# Editing an antibody Fv against a DUF3861 family protein

The target, a DUF3861 family protein from Hyphomicrobiales: MSKPVPDKAEVALEYPDKFYVGTFERSSRFEAHLEPSGLALTLERPGAEDVRKSIHLHLHYGLLAAILKEIATGVAALPGDDSLHRDQLREAVTALHDSLRTP

The starting Fv, with heavy and light chains each numbered sequentially: VH: QVQLLESGGGLVQPGRSLRLSCAASGFNLDYYGMHWVRQPPGKGLEWVSGSFLRGRFQVYADSVKGRFTISRDSAKNSLHLQMNSLRVEDTALYYCAKDANNYYDSSTSHKALDIWGQGTMVTVSS VL: AIRMTQSPSSLSASVGDRVTITCRASQSIDDDLNWYQQKPGKAPNLLIYAATSLQSGVPSRFSGSGSGTDFTLTISSLQPEDFATYYCQQDDQVPWTFGGGTKVEIK

Modelled complex:
């Protein structure tokens, strides 16, 4: 079910007395799975138990919807000449929109 | 052509403050993780602090946490280290360094320190 | 923090010798291990990243090997310009940590 990360993600975790900074790139894997309550999202840098790193998020639908609205604002600020990334995002959002419209 | 130049070192008494600066040329320092590494005279290297994700996250070694603050000035393309409550054990040559992970280039990912400055000396003594 | 132990702390060698320096991590760091060279009065210079990858501009006589906890830097035929101190460093987990260094001296 997990797929290779197609480019990369930068992850930073900050809390008292501990910090993490890492990059999950093409050797890393991701999984995105809808559950009744929201999106289960995983990023994993593979390895043995003592070096494997994984991030697990469960985003309930209200938060997921709020994030998508913020993305729409951010896309409006993207340079108009970055057609590759705009087309990638458009294709993905169109697929999501079509799926939600038709049961 | 790519270089880092540190400044602001000097001789200070314990309990005082210094502010170090690191001028970057030949690259935009906001694209990379930026670090301070120190070396006491005649001793090995010690990582002090890092600034990641365009300055959104700062990390410190336990020995300096709460006393030192790393920051960036994007307009000047510079990195800074505010050092407060200095101790004798903070005496060292302080290097500025860039890691290799470019936040705008998805083909880079390793964080080795590929560019170093020549260092600025901080001496803390009574 | 991950402790990095270098061995030996110093060694003496002649030009043309094969030199091997080892570095041991207190826990597995996969291949997140870098090697630096430092000459007296100079800043460190990156040699090897990701345990085995040669940095651009570094002579091919330098090589790195290992993964997990045990790593090796090898200089296949020591040159006069290679007399320096060598440091390993992990970037698997913050804080980044360095080994204690290995001084390579002329015999």
């Amino acid at each position: 079910m997990s797929k290779p990360v197609p480019d990369k993600a930068e992850v930073a975790l900050e809390y008292p007395d501990k910090f993490y900074v890492g990059t999950f790139e093409r050797s890393s894997r991701f999984e995105a799975h809808l559950e009744p309550s929201g999106l289960a999202l995983t990023l994993e840098r593979p390895g043995a138990e003592d070096v494997r790193k994984s991030i697990h998020l469960h985003l309930h639908y209200g938060l997921l919807a709020a994030i998508l609205k913020e993305i729409a604002t951010g896309v409006a600020a993207l340079p108009g000449d970055d057609s590759l990334h705009r087309d990638q995002l458009r294709e993905a959002v169109t697929a999501l929109h079509d799926s939600l419209r038709t049961p | 052509q790519v270089q880092l130049l540190e400044s602001g070192g000097g001789l200070v008494q314990p309990g005082r403050s210094l502010r170090l600066s690191c001028a970057a040329s030949g690259f935009n320092l906001d694209y990379y993780g930026m670090h301070w590494v120190r070396q006491p005279p005649g001793k090995g290297l010690e990582w002090v602090s890092g600034s990641f994700l365009r300055g959104r996250f700062q990390v410190y070694a336990d020995s300096v946490k709460g006393r030192f603050t790393i920051s960036r000035d994007s307009a000047k393309n510079s990195l800074h280290l505010q050092m407060n409550s200095l101790r004798v054990e903070d005496t060292a040559l302080y290097y500025c360094a860039k890691d290799a992970n470019n936040y705008y280039d998805s083909s880079t990912s390793h964080k080795a320190l590929d560019i170093w400055g020549q260092g600025t000396m901080v001496t803390v003594s009574s | 923090a991950i402790r990095m132990t270098q061995s030996p702390s110093s060694l003496s060698a002649s030009v043309g010798d094969r030199v091997t320096i080892t570095c041991r991590a207190s826990q597995s760091i996969d291949d997140d291990l870098n090697w630096y060279q430092q000459k007296p009065g100079k800043a460190p210079n990156l040699l090897i990243y990701a345990a085995t990858s040669l940095q651009s501009g570094v002579p091919s006589r330098f090589s790195g090997s290992g993964s997990g906890t045990d790593f090796t830097l090898t200089i296949s035929s020591l040159q006069p310009e290679d007399f320096a101190t060598y440091y390993c460093q992990q970037d698997d987990q913050v804080p980044w940590t360095f080994g204690g260094g290995t001084k390579v001296e002329i015999k």

All structures and binding effects here were predicted by computer, not measured.

## The heavy and light chain loops

The first mutant combined heavy Y103A (CDR-H3) with light D30E (CDR-L1) and V94L (CDR-L3). The starting design, which served as the reference, had no reliable pose from which to read contacts. Modelled with the target, this mutant was seemingly a weaker binder. Its placement was also uncertain, leaving the loss unexplained.

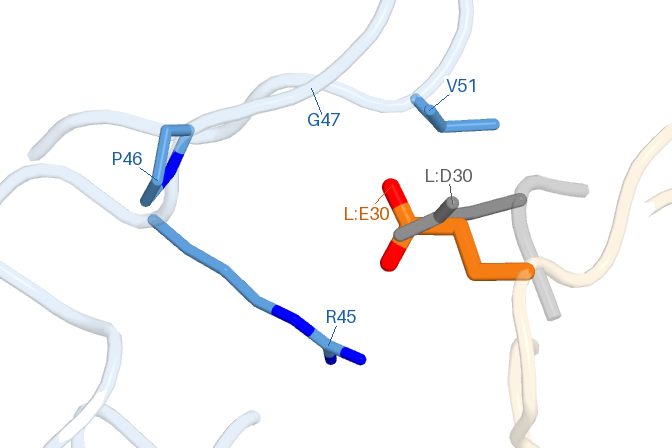
Light D30E near target Arg45, Pro46, Gly47 and Val51, with the old side chain gray, the new one orange and target residues blue. In every panel, a dashed line is a polar contact in that particular model; the text goes by what most predictions agree on, which may be fewer bonds.

Heavy F52E exchanged an aromatic ring in CDR-H2, its contacts unknown, for an acid. Checked in silico, it looked like a downgrade. No dependable pose emerged to show why.

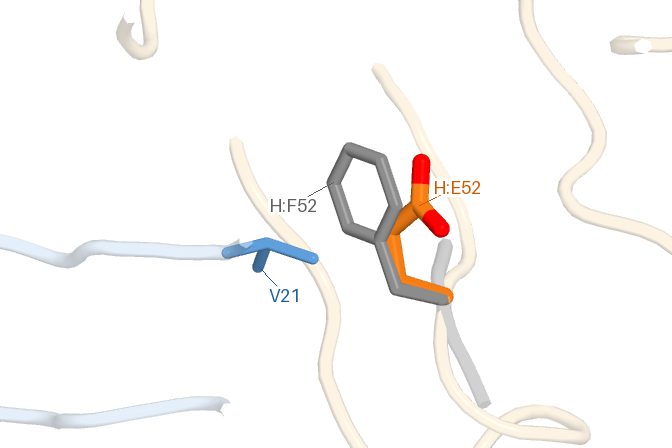
Heavy F52E near target Val21.

Heavy F57M (CDR-H2) came with N101Q and S107Q (CDR-H3), again at positions without known partners. Predicted affinity was lower than the reference's. The pose remained unsettled, and no edit could be singled out.

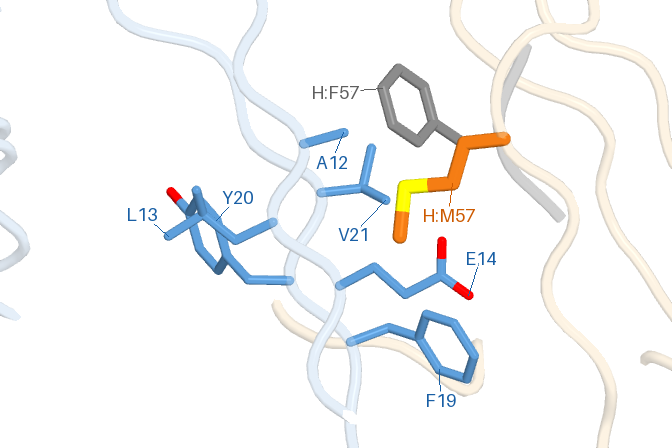
Heavy F57M near target Ala12, Leu13, Glu14, Phe19, Tyr20 and Val21.

Heavy V59K put a long, positive side chain in CDR-H2, where valine had no assignable contacts. Applied to the reference, it favored predicted binding and was kept. A credible pose appeared, with Lys59 against target Phe19 and salt-bridged to target Glu14. Lysine offers both a hydrocarbon stem and a charged tip, which probably helped fix the Fv's position.

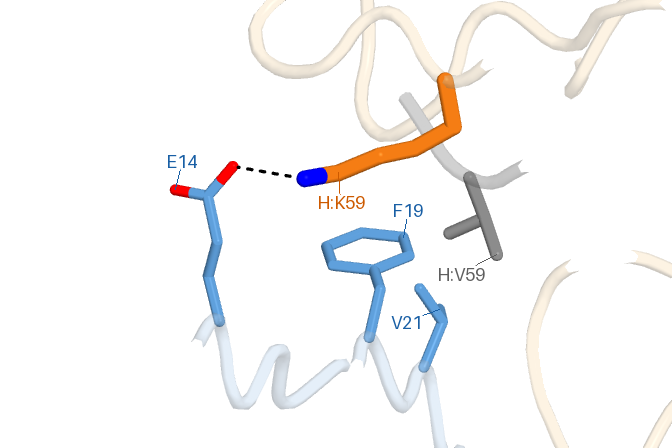
Heavy V59K near target Glu14, Phe19 and Val21.

Heavy T108S removed a methyl group from a CDR-H3 residue whose backbone hydrogen-bonded to target Lys8. The modelled mutant seemed no different as a binder and was set aside. The bond persisted, as expected of one made without the side chain.

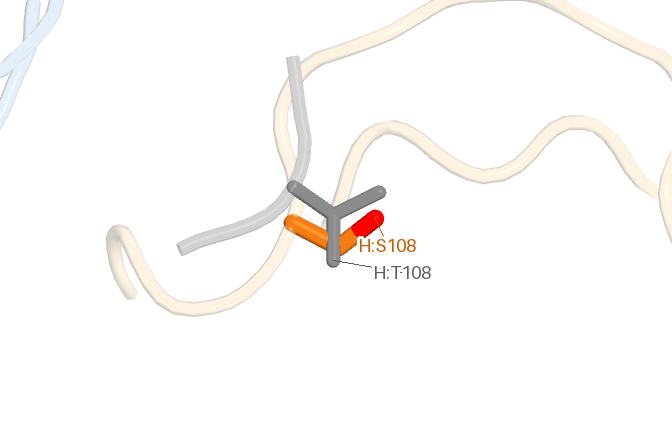
Heavy T108S, with no target residue close enough to draw.

## Around target Lys53 and Phe19

Light D30A shortened a residue that touched target Val51 and formed a salt bridge with target Lys53. In silico it looked like an upgrade, and it became the reference. Ala30 kept only the Val51 contact. Light Asp32 and Asp92 also paired with Lys53, so Asp30 may have added more crowding of negative charge than useful attraction.

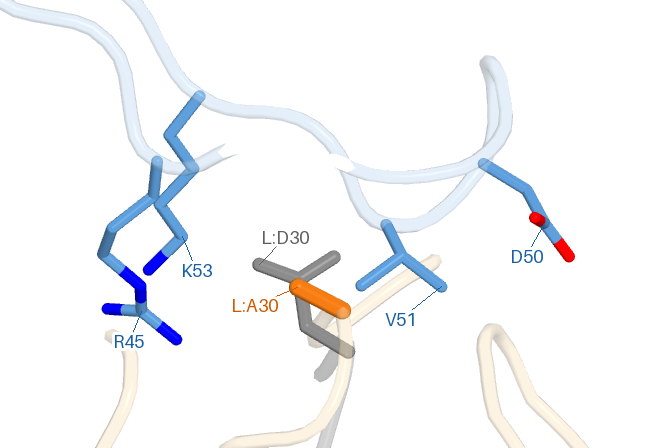
Light D30A near target Arg45, Asp50, Val51 and Lys53.

Light D92E lengthened the CDR-L3 acid paired with target Lys53. Computed affinity rose above the reference's, and the edit was carried forward. Glu92 kept the salt bridge and also lay against target Tyr20, probably thanks to its extra methylene. Meanwhile, light Ser67 gained a hydrogen bond to target Asp50, and light Ser28 lost one to that residue's backbone.

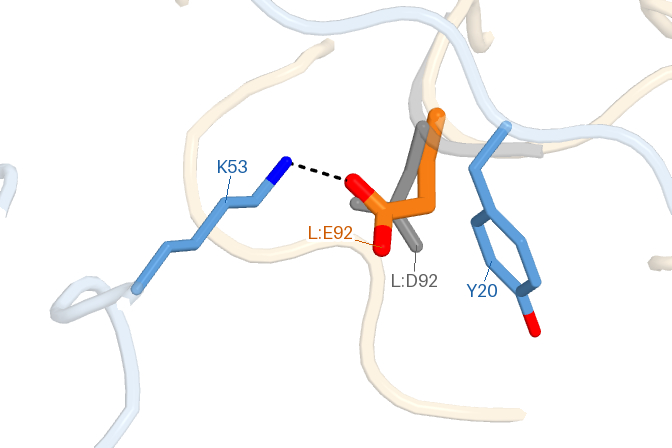
Light D92E near target Tyr20 and Lys53.

The next mutant joined heavy F52L and F57I with light A30V. On the target, Phe52 had touched Phe19 and Val21; Phe57 had touched Ala12, Glu14 and Phe19; and Ala30 had touched Val51. Together the edits strongly disfavored predicted binding. The pose became unreliable, perhaps because smaller, branched side chains could not replace two flat rings, though Val30 may have shared the blame.

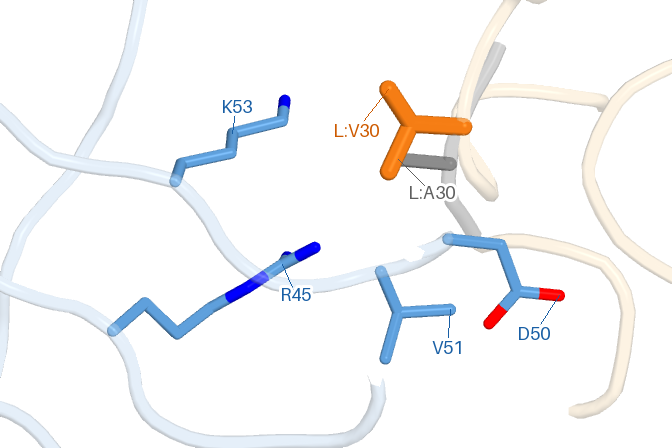
Light A30V near target Arg45, Asp50, Val51 and Lys53.

Light Q93D altered a CDR-L3 residue that only grazed target Phe19. In the modelled complex, binding seemed about the same, so the reference stood. Asp93 met target Lys18 and hydrogen-bonded to the Phe19 backbone, gains possibly offset by the cost of stripping water from an acid.

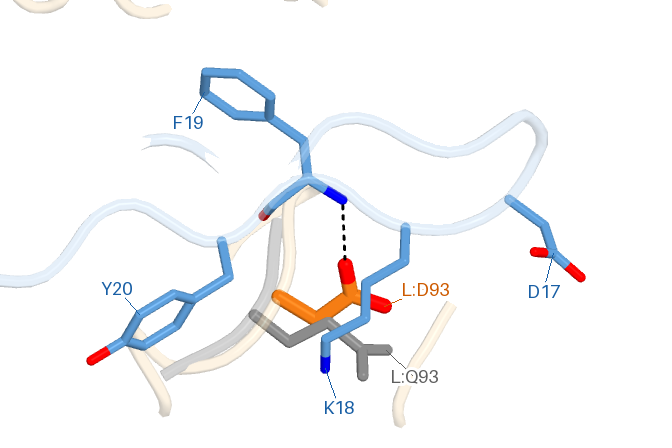
Light Q93D near target Asp17, Lys18, Phe19 and Tyr20.

## CDR-H3 and CDR-H2

Heavy S107D added charge where serine had no lasting target contact. The computed result looked like a wash, and the edit was not kept. Asp107 formed a salt bridge with target Arg26, and heavy Thr108 gained a hydrogen bond to target Lys8. Losses may have cancelled these: heavy Asn101's bond to target Glu10, heavy Ser106's packing on Lys8 and light Glu92's on target Tyr20.

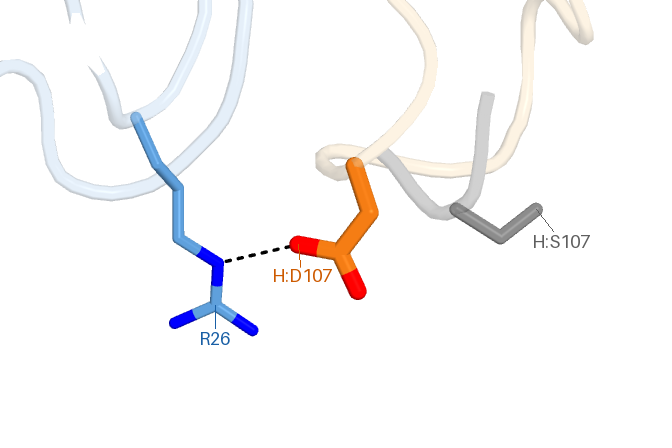
Heavy S107D near target Arg26, with the old binder laid onto the new pose.

Heavy N101Y enlarged a residue that hydrogen-bonded to target Lys8 and Glu10. Predicted affinity roughly matched that of the reference, which stayed. Tyr101 kept both bonds and pressed against those residues and target Thr23. However, heavy Ser106 and Thr108 lost contacts with Lys8, and heavy Leu53 replaced Phe52 against target Val21. The ring apparently traded contacts without net benefit.

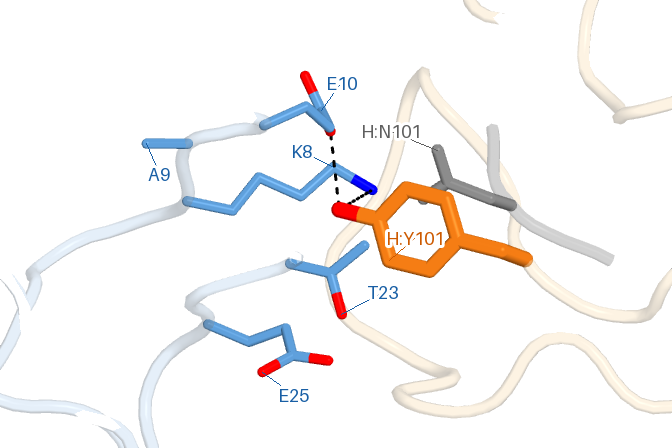
Heavy N101Y near target Lys8, Ala9, Glu10, Thr23 and Glu25.

Heavy K59V restored valine in place of the lysine touching target Glu14 and Phe19. The reversion strongly disfavored binding in the model and was dropped. No trustworthy pose remained, suggesting that the light chain's gains still depended on this anchor.

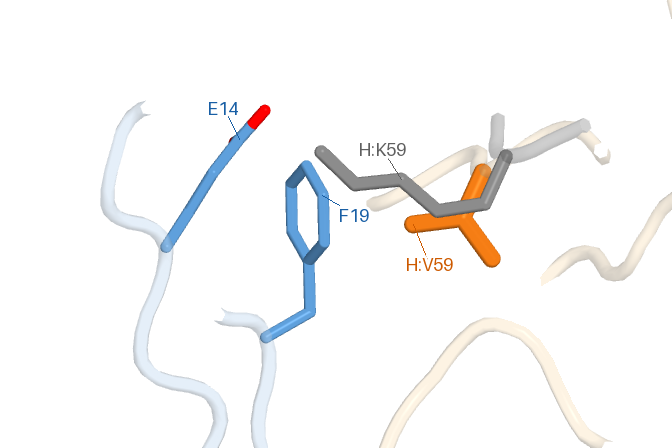
Heavy K59V near target Glu14 and Phe19.

## CDR-L1 and the third loops

Heavy T108S and light Q93D returned alongside light D32E in CDR-L1. Thr108's backbone had bonded to target Lys8, Gln93 had brushed target Phe19, and Asp32 had salt-bridged target Arg45 and Lys53. The modelled mutant was seemingly a stronger binder and became the reference.

Glu32 kept the Arg45 bridge, merely rested against Lys53 and gained a hydrogen bond to target Tyr20. Ser108 and Asp93 made the same contacts as when tried singly, while light Glu92 added a salt bridge to target Lys18. Since those two edits had been neutral alone, glutamate's reach was a plausible contributor, but D32E was never isolated.

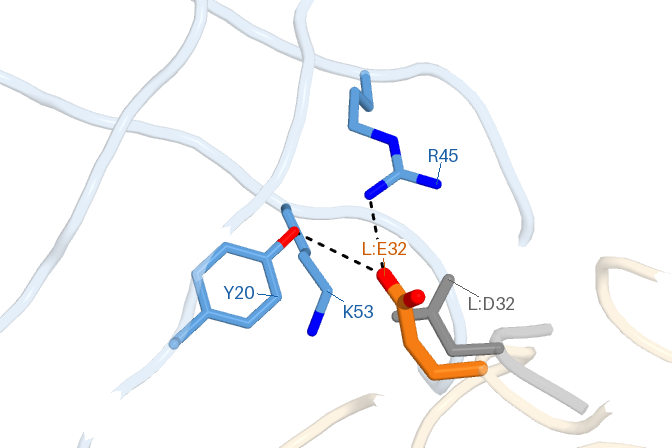
Light D32E near target Tyr20, Arg45 and Lys53.

Light D93S removed the acid that contacted target Lys18 and the Phe19 backbone. Checked computationally, it looked like a downgrade and was discarded. Ser93 lay against target Tyr20 instead. Light Glu32 gained a Lys53 salt bridge but lost its Tyr20 bond, and light Glu92 lost its Lys18 bridge. Although neutral when first tried, Asp93 now seemed to support its neighbors' arrangement.

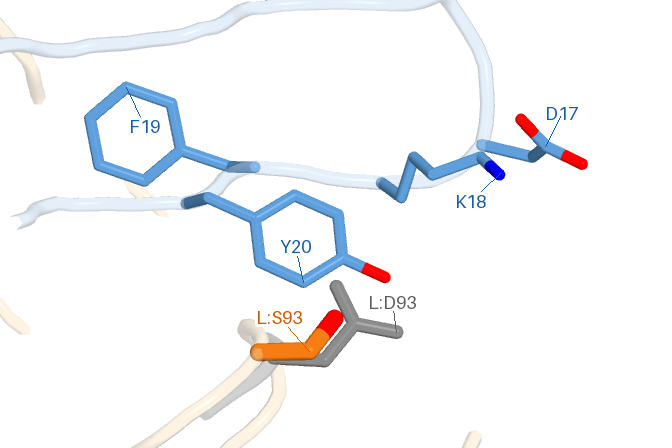
Light D93S near target Asp17, Lys18, Phe19 and Tyr20.

Heavy N101R and S108R were combined with light D93P. Asn101 had bonded to target Lys8 and Glu10, Ser108's backbone to Lys8, and Asp93 to the target Phe19 backbone beside Lys18. Predicted affinity fell far below the reference's, which was retained. Those bonds vanished: Arg101 lay on target Val21, Arg108 skimmed target Glu25, and Pro93 hardly reached Phe19. Other CDR-H3 contacts shifted too. Positive charge near Lys8 and the loss of Asp93 were both plausible causes.

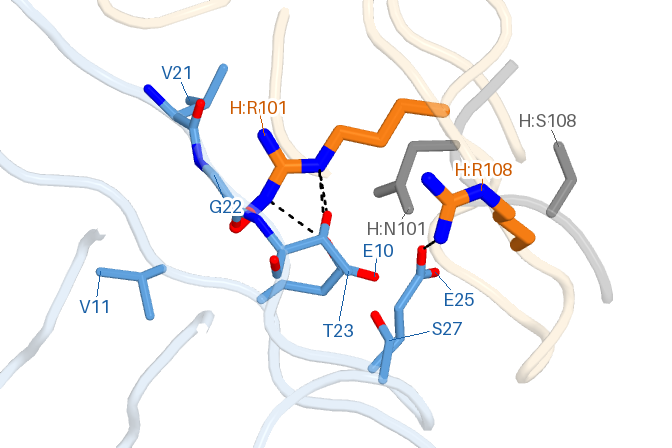
Heavy N101R and S108R near target Glu10, Val11, Val21, Gly22, Thr23, Glu25 and Ser27.

Heavy G33A (CDR-H1), S107D and S108Q came next. Gly33 and Ser107 had no consistent target partners, while Ser108's backbone bonded to target Lys8. The trio favored predicted binding and was carried forward. Asp107 paired with target Arg26, Gln108 kept the backbone bond, and Ala33 stayed clear of the target.

Heavy Tyr103 gained packing on target Glu10, as did light Glu32 on target Tyr20. Heavy Leu53 shifted from Glu10 to target Ala12, and heavy Ser109 lost packing on target Thr23. Alanine may have stiffened its loop, or the salt bridge may have counted for more here, but no single edit could be credited.

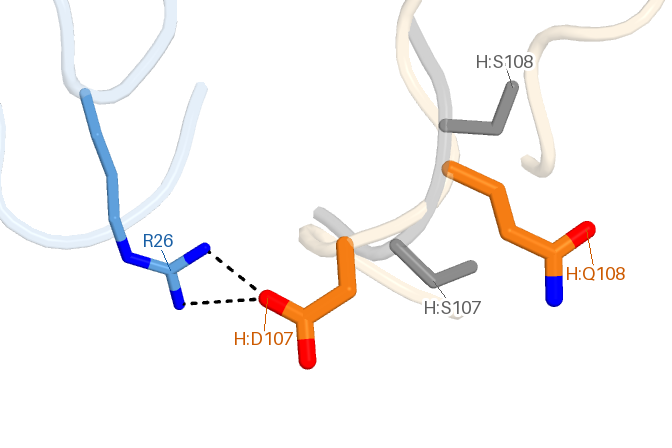
Heavy S108Q and S107D near target Arg26.

Light E32W put a bulky ring in place of the acid that engaged target Tyr20, Arg45 and Lys53. Modelled with the target, the mutant was seemingly a much weaker binder and was not kept. Trp32 touched target Gly22, Arg45 and Lys53 but made neither the salt bridge nor the hydrogen bond. Heavy Phe57 also lost target Ala12, and heavy Ser109 its bond to target Lys8. Packing apparently could not replace complementary charge.

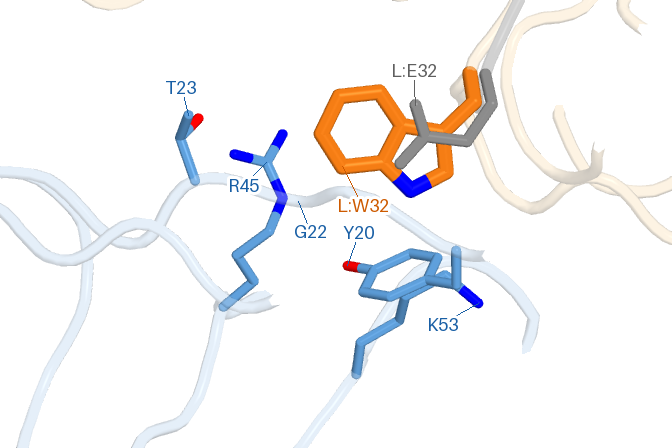
Light E32W near target Tyr20, Gly22, Thr23, Arg45 and Lys53.

## The whole interface

The best design carried heavy G33A, V59K, S107D and T108Q with light D30A, D32E, D92E and Q93D. It had a confidently modelled interface and was predicted to bind far better than the start.

Its sequence: VH: QVQLLESGGGLVQPGRSLRLSCAASGFNLDYYAMHWVRQPPGKGLEWVSGSFLRGRFQKYADSVKGRFTISRDSAKNSLHLQMNSLRVEDTALYYCAKDANNYYDSDQSHKALDIWGQGTMVTVSS VL: AIRMTQSPSSLSASVGDRVTITCRASQSIADELNWYQQKPGKAPNLLIYAATSLQSGVPSRFSGSGSGTDFTLTISSLQPEDFATYYCQQDEDVPWTFGGGTKVEIK

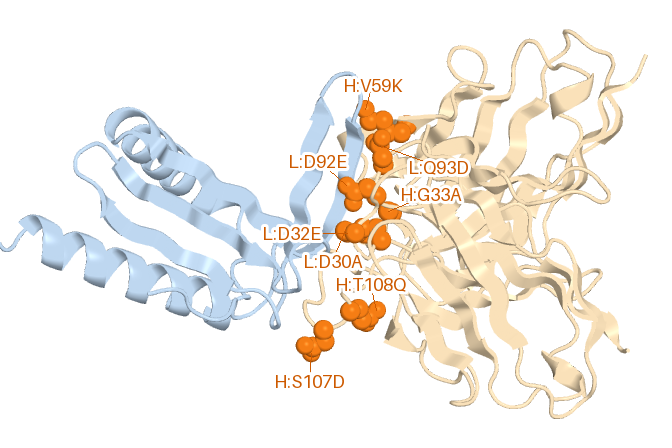
The final complex, with the target pale blue, the binder pale orange and side chains that differ from the start as orange spheres.

The predictions favored lysine at heavy 59, spanning target Glu14 and Phe19, beside aromatic rings at heavy 52 and 57 over target Ala12, Phe19 and Val21. The support for lysine was direct, whereas the rings' was less cleanly isolated.

On the light chain, they favored acids at 32, 92 and 93 facing target Lys18, Arg45 and Lys53, with glutamates at 32 and 92 also reaching Tyr20. Light 30, against target Val51, fared better as a small nonpolar residue than as another acid.

In CDR-H3, the favored designs offered hydrogen bonds to target Lys8 and Glu10 from heavy 101, with further backbone bonds to Lys8. Heavy 108 tolerated several neutral polar side chains, and an acid at heavy 107 paired with target Arg26, though without predicted gain alone.

The predictions argued against valine at heavy 59, glutamate at heavy 52, tryptophan at light 32 and serine at light 93. Less certainly, since the edits came in groups, they disfavored arginines at heavy 101 and 108, proline at light 93, and shrinking both CDR-H2 rings.